User: What surface does this minibinder cover on its target, a single-stranded DNA-binding protein from Bifidobacteriaceae?

Target: MAQQQSTVTISGYVGAEPVSFGRNENFPACSLRIASTQSYYRNDEHQWHDRPTTWMTVKAYRTLASNVLKSVHKGDAIMVYGNLSTESWTKDGNDYNRLILEACAIGHDLNRGTTQFTKRTNQSDTNNQTEKSAQTEEHTHSEKSAQTEQTNSHSHAMNDEFGGDADI

Starting binder: SSAEEAYAIAEAEEYHDLMTWKEEILETLREVRRTRSLKEARKFLKNLQNLHGFLRTKRPKAYIRRMMRKARRVIRRIQ

The predicted pose of the binder on its target:
Amino acid sequence: MAQQQSTVTISGYVGAEPVSFGRNENFPACSLRIASTQSYYRNDEHQWHDRPTTWMTVKAYRTLASNVLKSVHKGDAIMVYGNLSTESWTKDGNDYNRLILEACAIGHDLNRGTTQFTKRTNQSDTNNQTEKSAQTEEHTHSEKSAQTEQTNSHSHAMNDEFGGDADI
Amino acid sequence: SSAEEAYAIAEAEEYHDLMTWKEEILETLREVRRTRSLKEARKFLKNLQNLHGFLRTKRPKAYIRRMMRKARRVIRRIQ
Repeated sequence: MAQQQSTVTISGYVGAEPVSFGRNENFPACSLRIASTQSYYRNDEHQWHDRPTTWMTVKAYRTLASNVLKSVHKGDAIMVYGNLSTESWTKDGNDYNRLILEACAIGHDLNRGTTQFTKRTNQSDTNNQTEKSAQTEEHTHSEKSAQTEQTNSHSHAMNDEFGGDADI
Repeated sequence: SSAEEAYAIAEAEEYHDLMTWKEEILETLREVRRTRSLKEARKFLKNLQNLHGFLRTKRPKAYIRRMMRKARRVIRRIQ
């Protein structure tokens, strides 16, 4: 069954420390921002120029998210392979959207430095590694999570809650 | 101006990020208050610090700073 996909690979630098938004170890989730800046040389000026930086929010889930949170830090050079996805929401009666990148794979860009790889082991010290690594998709699905977040954003988008949590 | 529009767009995106995180932040705060686990309260504060650094606009950052103050208060009461 064919699915429509918009796959991209982007390389750049991690703009802020990656953040966790997963509640527990069974459903890890993280976000990071990648900054990708293309440069070109101008012969008439004898100097390098930068194109405007492309900023992209990258989201990762499950084992990938756990490994990112341990391995990837602000300022690291990385490559991300994944699928474009649109997030949409409403704020103050206005509709917004953005593209994000849902990561299939993330790695350090070895053009920019070195890294030390630690092979994943059966780290739980249990013989039940298949159960933890084979969590059912029924618990959390990225598409379901995005739909739920959209709904919660609308229902919990009390703008005064941000400023109006005013124990200011 | 285009700078004002760019800031407004960034703030709207970070509003969305906060809405994604808000329920889990509040649930975690309630849990650390209930369990009085110092380890979990410090882990929660560290995560909030990372969320604060992830954000770029003033009002979303202010919300996270408020949550950080609540987490610090929990830690003080446990110690």

Model: It covers strands bearing target Arg33, Glu87, Trp89 and Arg98, a loop from Glu17 to Arg23, and the tail around Phe162. The binder's first helix reaches all three regions, its second meets the loop and the Arg33 strand, and its third lies by the tail. All structures and binding effects here are computed, not measured.

User: What does E13D do?

Model: E13D is predicted to impair binding. Binder Glu13, in the first helix, lies against target Trp89 and Arg98, while the shorter aspartate reaches only Arg98. The pose shifts, and binder Ala12 loses its backbone hydrogen bond to target Trp89. Since the charge is unchanged, reach probably matters.

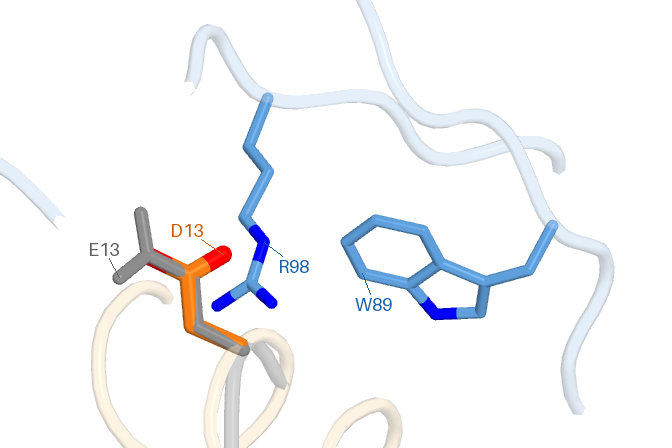
E13D near target Trp89 and Arg98, with the old binder laid onto the new pose, the old side chain gray, the new orange and target residues blue. Dashes in these pictures mark polar contacts in a single prediction; the text counts only contacts that most of the models share.

User: And E13M/Y15E?

Model: This variant is inferior by the score. Binder Met13 still meets target Trp89 and Arg98, but replacing binder Tyr15 trades packing against target Trp89, Lys91 and Phe162 for a salt bridge to Lys91. Hydrogen bonds from binder Ala12 and His16 also disappear. Losing the ring may hurt, though neither mutation is isolated.

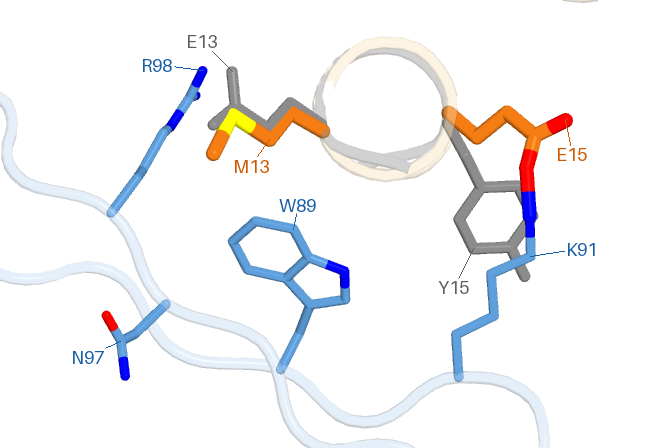
E13M/Y15E near target Trp89, Lys91 and Arg98, with the old binder laid onto the new pose.

User: How does H16I fare?

Model: H16I is predicted to impair binding greatly. Binder His16 touches target Trp89 and hydrogen-bonds to Glu87. Isoleucine cannot make that bond, and settles against target Trp89, Tyr96, Asn97 and Arg98 as neighbouring binder residues lose contacts. The added packing apparently cannot replace a polar anchor.

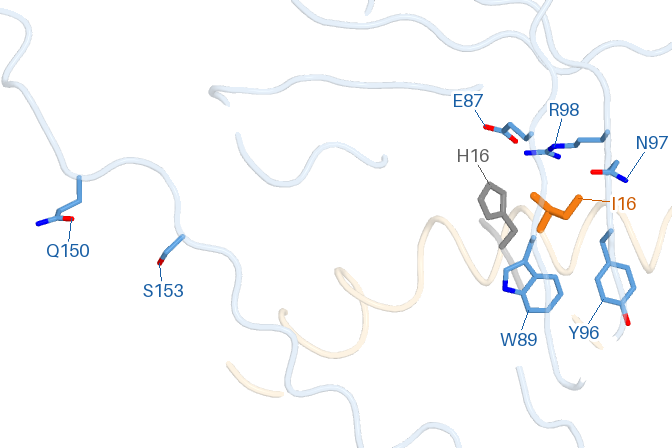
H16I among target Glu87, Trp89, Tyr96 and Arg98.

User: What about M19E?

Model: M19E leaves predicted binding about the same. Binder Met19 rests on target Phe162, whereas glutamate finds no lasting partner, and binder Leu18 also leaves that ring. This patch of the first helix seems to contribute little.

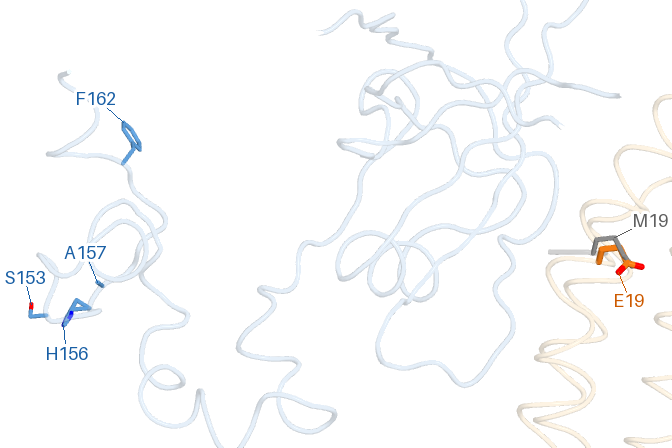
M19E beside target His156, Ala157 and Phe162.

User: What happens with E13F/N50M?

Model: The pair is far inferior by the score. Binder Phe13 keeps contact with target Trp89 and Arg98, and binder Met50, in the second helix, stays against target Glu17. Binder Arg66 loses its salt bridge to target Asp165. Both mutations put nonpolar groups beside charged ones, a plausible cost that cannot be assigned to either alone.

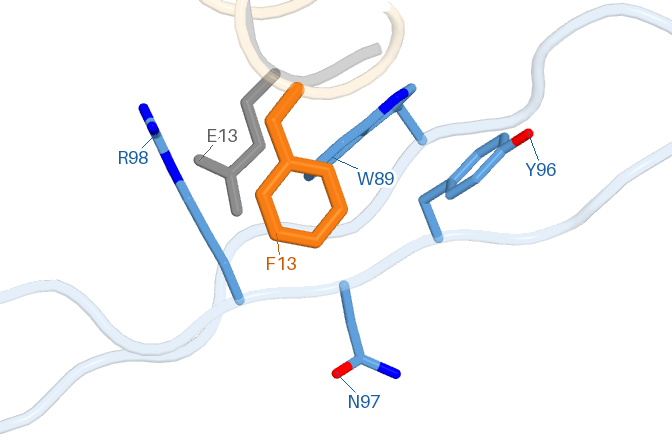
E13F beside target Trp89, Tyr96 and Arg98.

User: And E24L?

Model: By the score, E24L is level with the start, which remains the running best. Binder Glu24 lies against target Arg23, while leucine turns to Phe21. A nonpolar side chain suits that ring, but the exchange brings no evident gain.

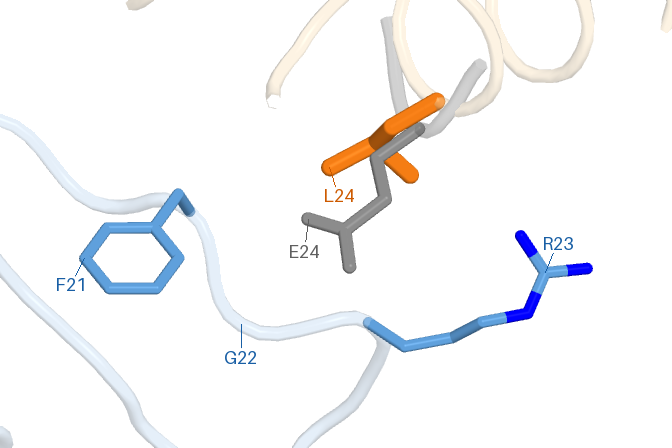
E24L by target Phe21, Gly22 and Arg23.

User: What does Y15L do?

Model: Y15L is predicted to impair binding. Binder Tyr15 spans target Trp89, Lys91 and Phe162, but leucine only grazes Phe162. Binder Ala12 and His16 lose their hydrogen bonds too, suggesting that the broad ring helps seat the first helix in this design.

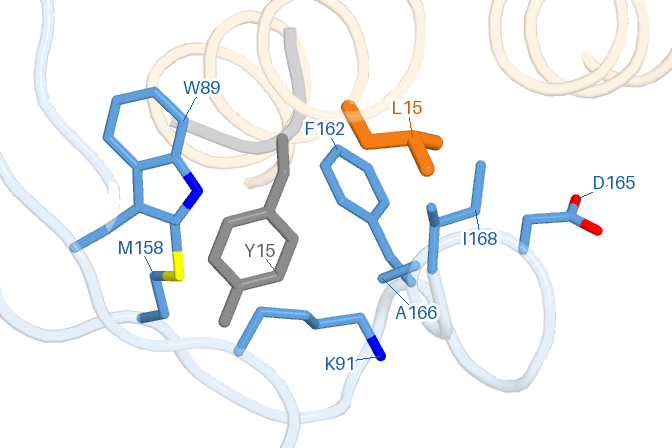
Y15L near target Trp89, Lys91 and Phe162.

User: How about E24H/R30K?

Model: E24H/R30K is superior by the score and becomes the running best. Where binder Glu24 met target Arg23, histidine lies against Phe21 and hydrogen-bonds to the backbone of Ser20 and Gly22. Binder Asn47 also gains a bond to the target Ser20 backbone. Binder position 30 has no stable contact before or after, so the contacts point to histidine, although no variant isolates it.

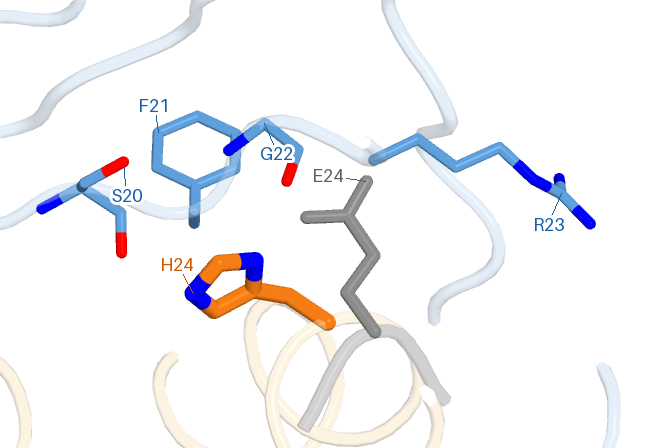
E24H alongside target Ser20, Phe21, Gly22 and Arg23.

User: What does E14D do on that background?

Model: E14D is predicted to improve binding and is carried forward. Binder Glu14 only brushes target Arg33, and aspartate has no regular partner. The pose shifts, and binder Tyr15 loses contact with target Trp89. These contacts do not explain the gain.

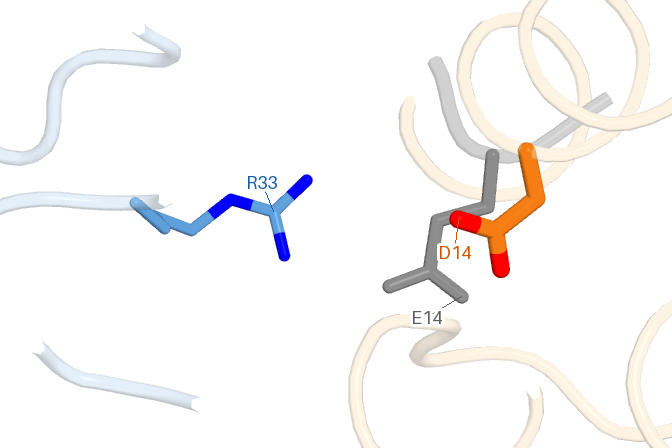
E14D near target Arg33.

User: And L51M?

Model: L51M is superior by the score, so it joins the running best. Both side chains reach from the binder's second helix to target Val19. Nearby, binder His24 gains contact with target Ser20, binder Phe54 with target Ala16, and binder Asn50 hydrogen-bonds to the backbone of target Pro18. Flexible, unbranched methionine may let the helix settle better along this loop.

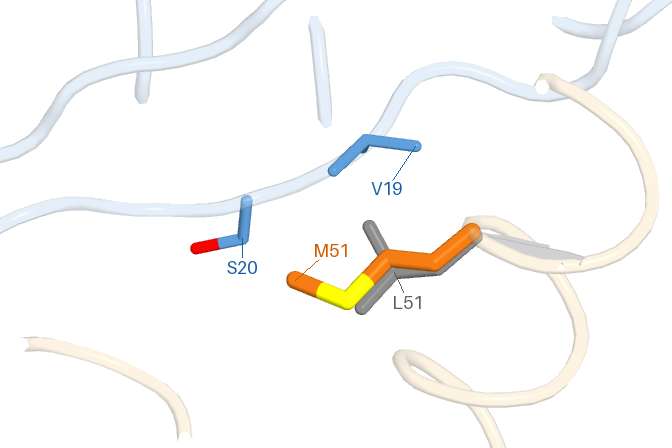
L51M beside target Val19 and Ser20.

User: What comes of Y15L/K70L?

Model: Predicted binding is essentially unchanged, and the pair is not kept. Binder Tyr15 contacts target Trp89, Lys91, Met158 and Phe162 in the running best, while leucine retains only Lys91. In the third helix, replacing binder Lys70 removes a hydrogen bond to the target Ala166 backbone and contact with Asp167. Y15L alone is inferior in the starting design, so either the newer background or K70L may offset it.

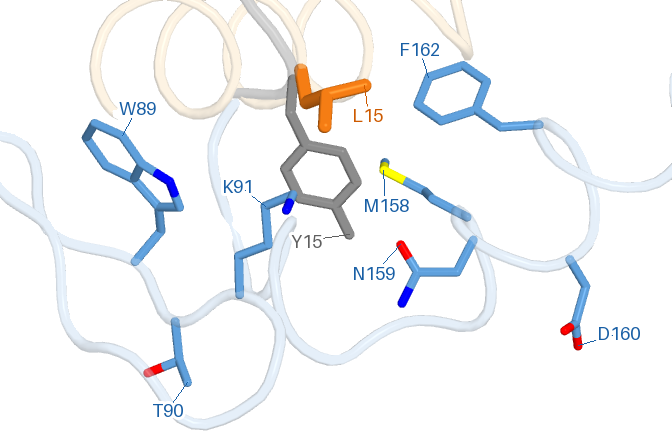
Y15L among target Trp89, Lys91, Met158 and Phe162.

User: What about L26A?

Model: L26A makes no real difference by the score. Neither side chain at this first-helix position holds a target contact, which fits the tolerance for a smaller residue.

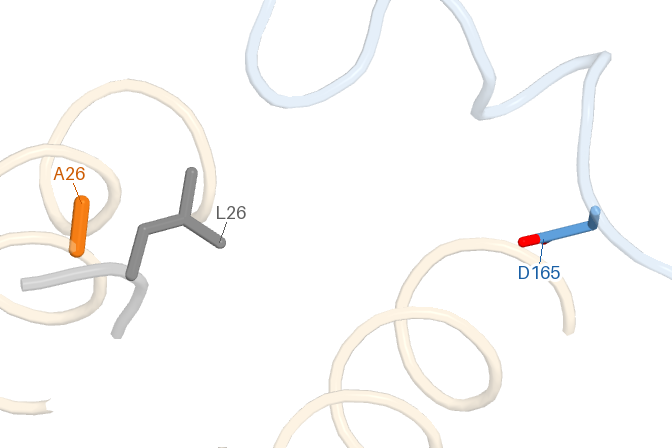
L26A shown with target Asp165.

User: And T20S/K22I?

Model: This variant is about even with the running best by the score. Binder Thr20 leans on target Phe21, which serine, lacking the methyl group, hardly reaches. Binder position 22 has no persistent target contact as either lysine or isoleucine.

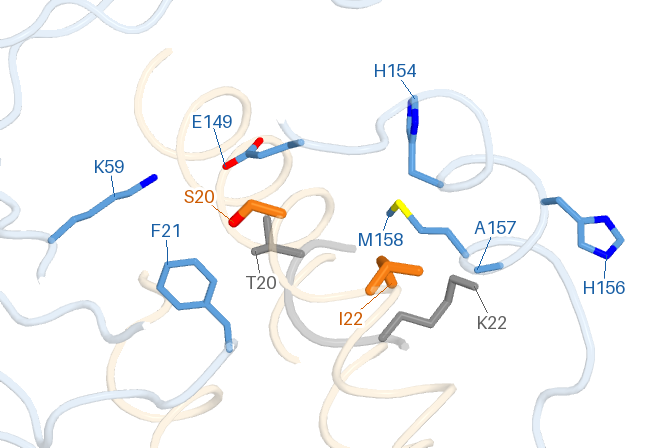
T20S/K22I with target Phe21, Lys59 and Met158.

User: How does K70R do?

Model: K70R is predicted to leave binding much as it is. Arginine keeps the charge but loses binder Lys70's contacts with target Ala166 and Asp167, suggesting that this hold on the tail is dispensable.

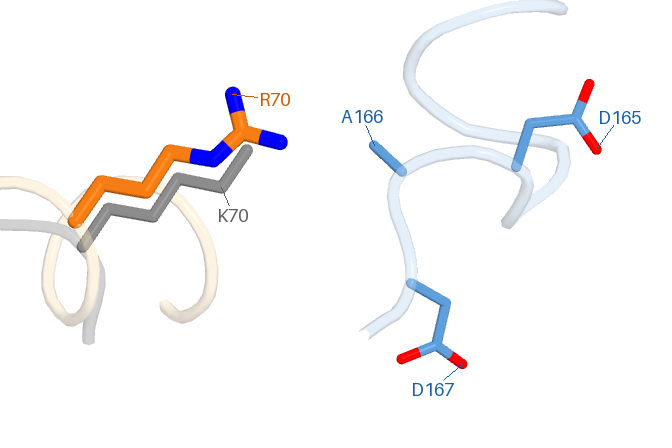
K70R near target Asp165, Ala166 and Asp167.

User: What does T20E do?

Model: T20E is neutral by the score. Like threonine, binder Glu20 touches target Phe21. It adds a salt bridge to target Lys59 but also approaches target Glu87, so attraction and repulsion may cancel.

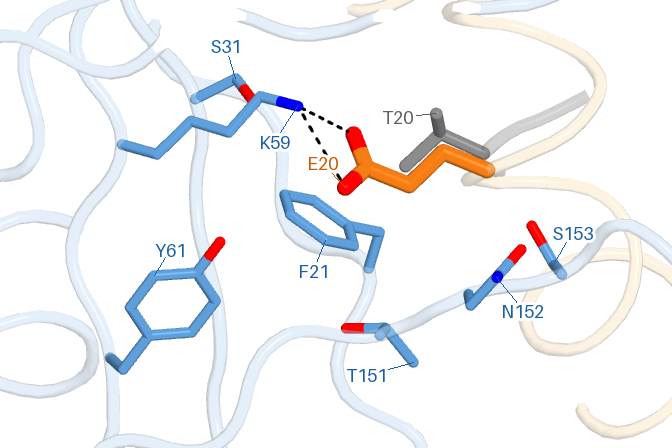
T20E beside target Phe21, Ser31 and Lys59.

User: And H16W?

Model: With H16W, predicted binding holds steady. Binder Trp16 preserves histidine's packing against target Glu87 and Trp89 and its hydrogen bond to Glu87. Both rings carry an NH donor, which may be why tryptophan is tolerated here while isoleucine is costly in the starting design.

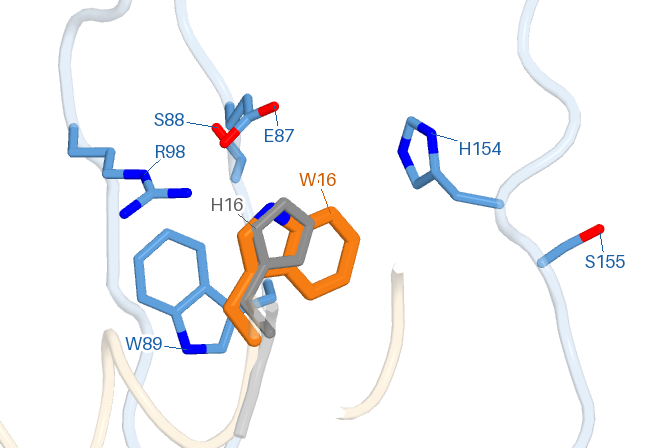
H16W by target Glu87, Trp89 and Arg98.

User: What about D17W/N50Y?

Model: D17W/N50Y is predicted to impair binding severely. In the running best, binder Asp17 forms salt bridges with target Arg33 and Arg98, while binder Asn50 touches target Glu17 and bonds to the Pro18 backbone. The variant cannot be placed reliably, so its contacts are unknown. Lost charge pairing or added bulk at either site could be responsible.

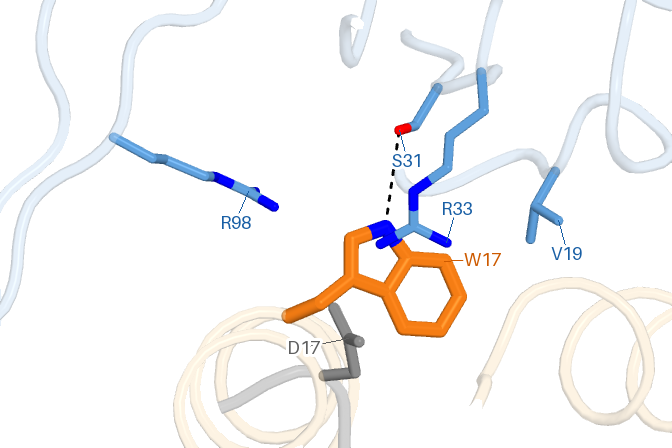
D17W with target Val19, Ser31, Arg33 and Arg98.

User: How does E23A fare?

Model: E23A has no appreciable effect on predicted binding and is not kept. Binder Glu23 scarcely meets target Arg23, while alanine sits against it in a shifted pose. The acid seems to add little here.

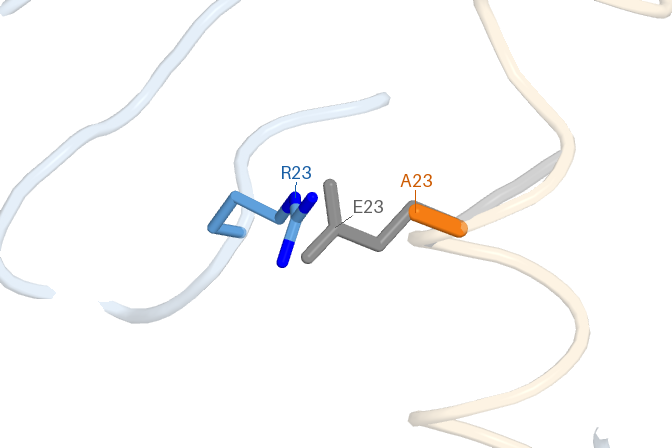
E23A beside target Arg23, with the old binder laid onto the new pose.

User: Which design is best overall?

Model: The variant carrying E14D/E24H/R30K/L51M is far superior to the start by the score, and its interface is predicted with confidence.

Its sequence: SSAEEAYAIAEAEDYHDLMTWKEHILETLKEVRRTRSLKEARKFLKNLQNMHGFLRTKRPKAYIRRMMRKARRVIRRIQ

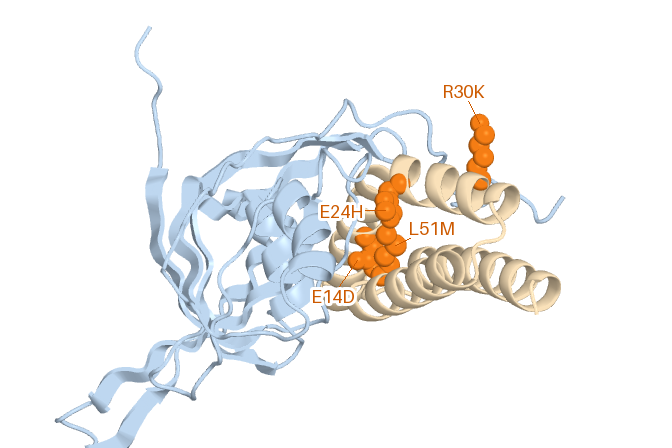
The whole final complex, with the target pale blue, the binder pale orange and side chains that differ from the start as orange spheres.

User: What does this target want from a binder?

Model: Along the strands, the predictions favor binder Glu13 reaching target Trp89 and Arg98, a ring that donates a hydrogen bond from binder position 16 to target Glu87, and probably binder Asp17 pairing with target Arg33 and Arg98. Tyrosine is the safer choice at binder position 15, though its value depends on context.

Along the target loop, they favor bonds to the backbone from binder His24, Asn47 and Asn50, with nonpolar packing around target Val19 from binder Met51. Binder Trp21 and Phe54 share that packing but are never varied. Binder Asp14 is also preferred, for no clear reason, while the tail contacts of binder Met19 and Lys70 appear optional.

The predictions argue against shortening binder Glu13 or removing the donor at position 16. They also caution against large hydrophobic replacements at binder positions 13, 17 and 50, although that evidence comes only from paired mutations.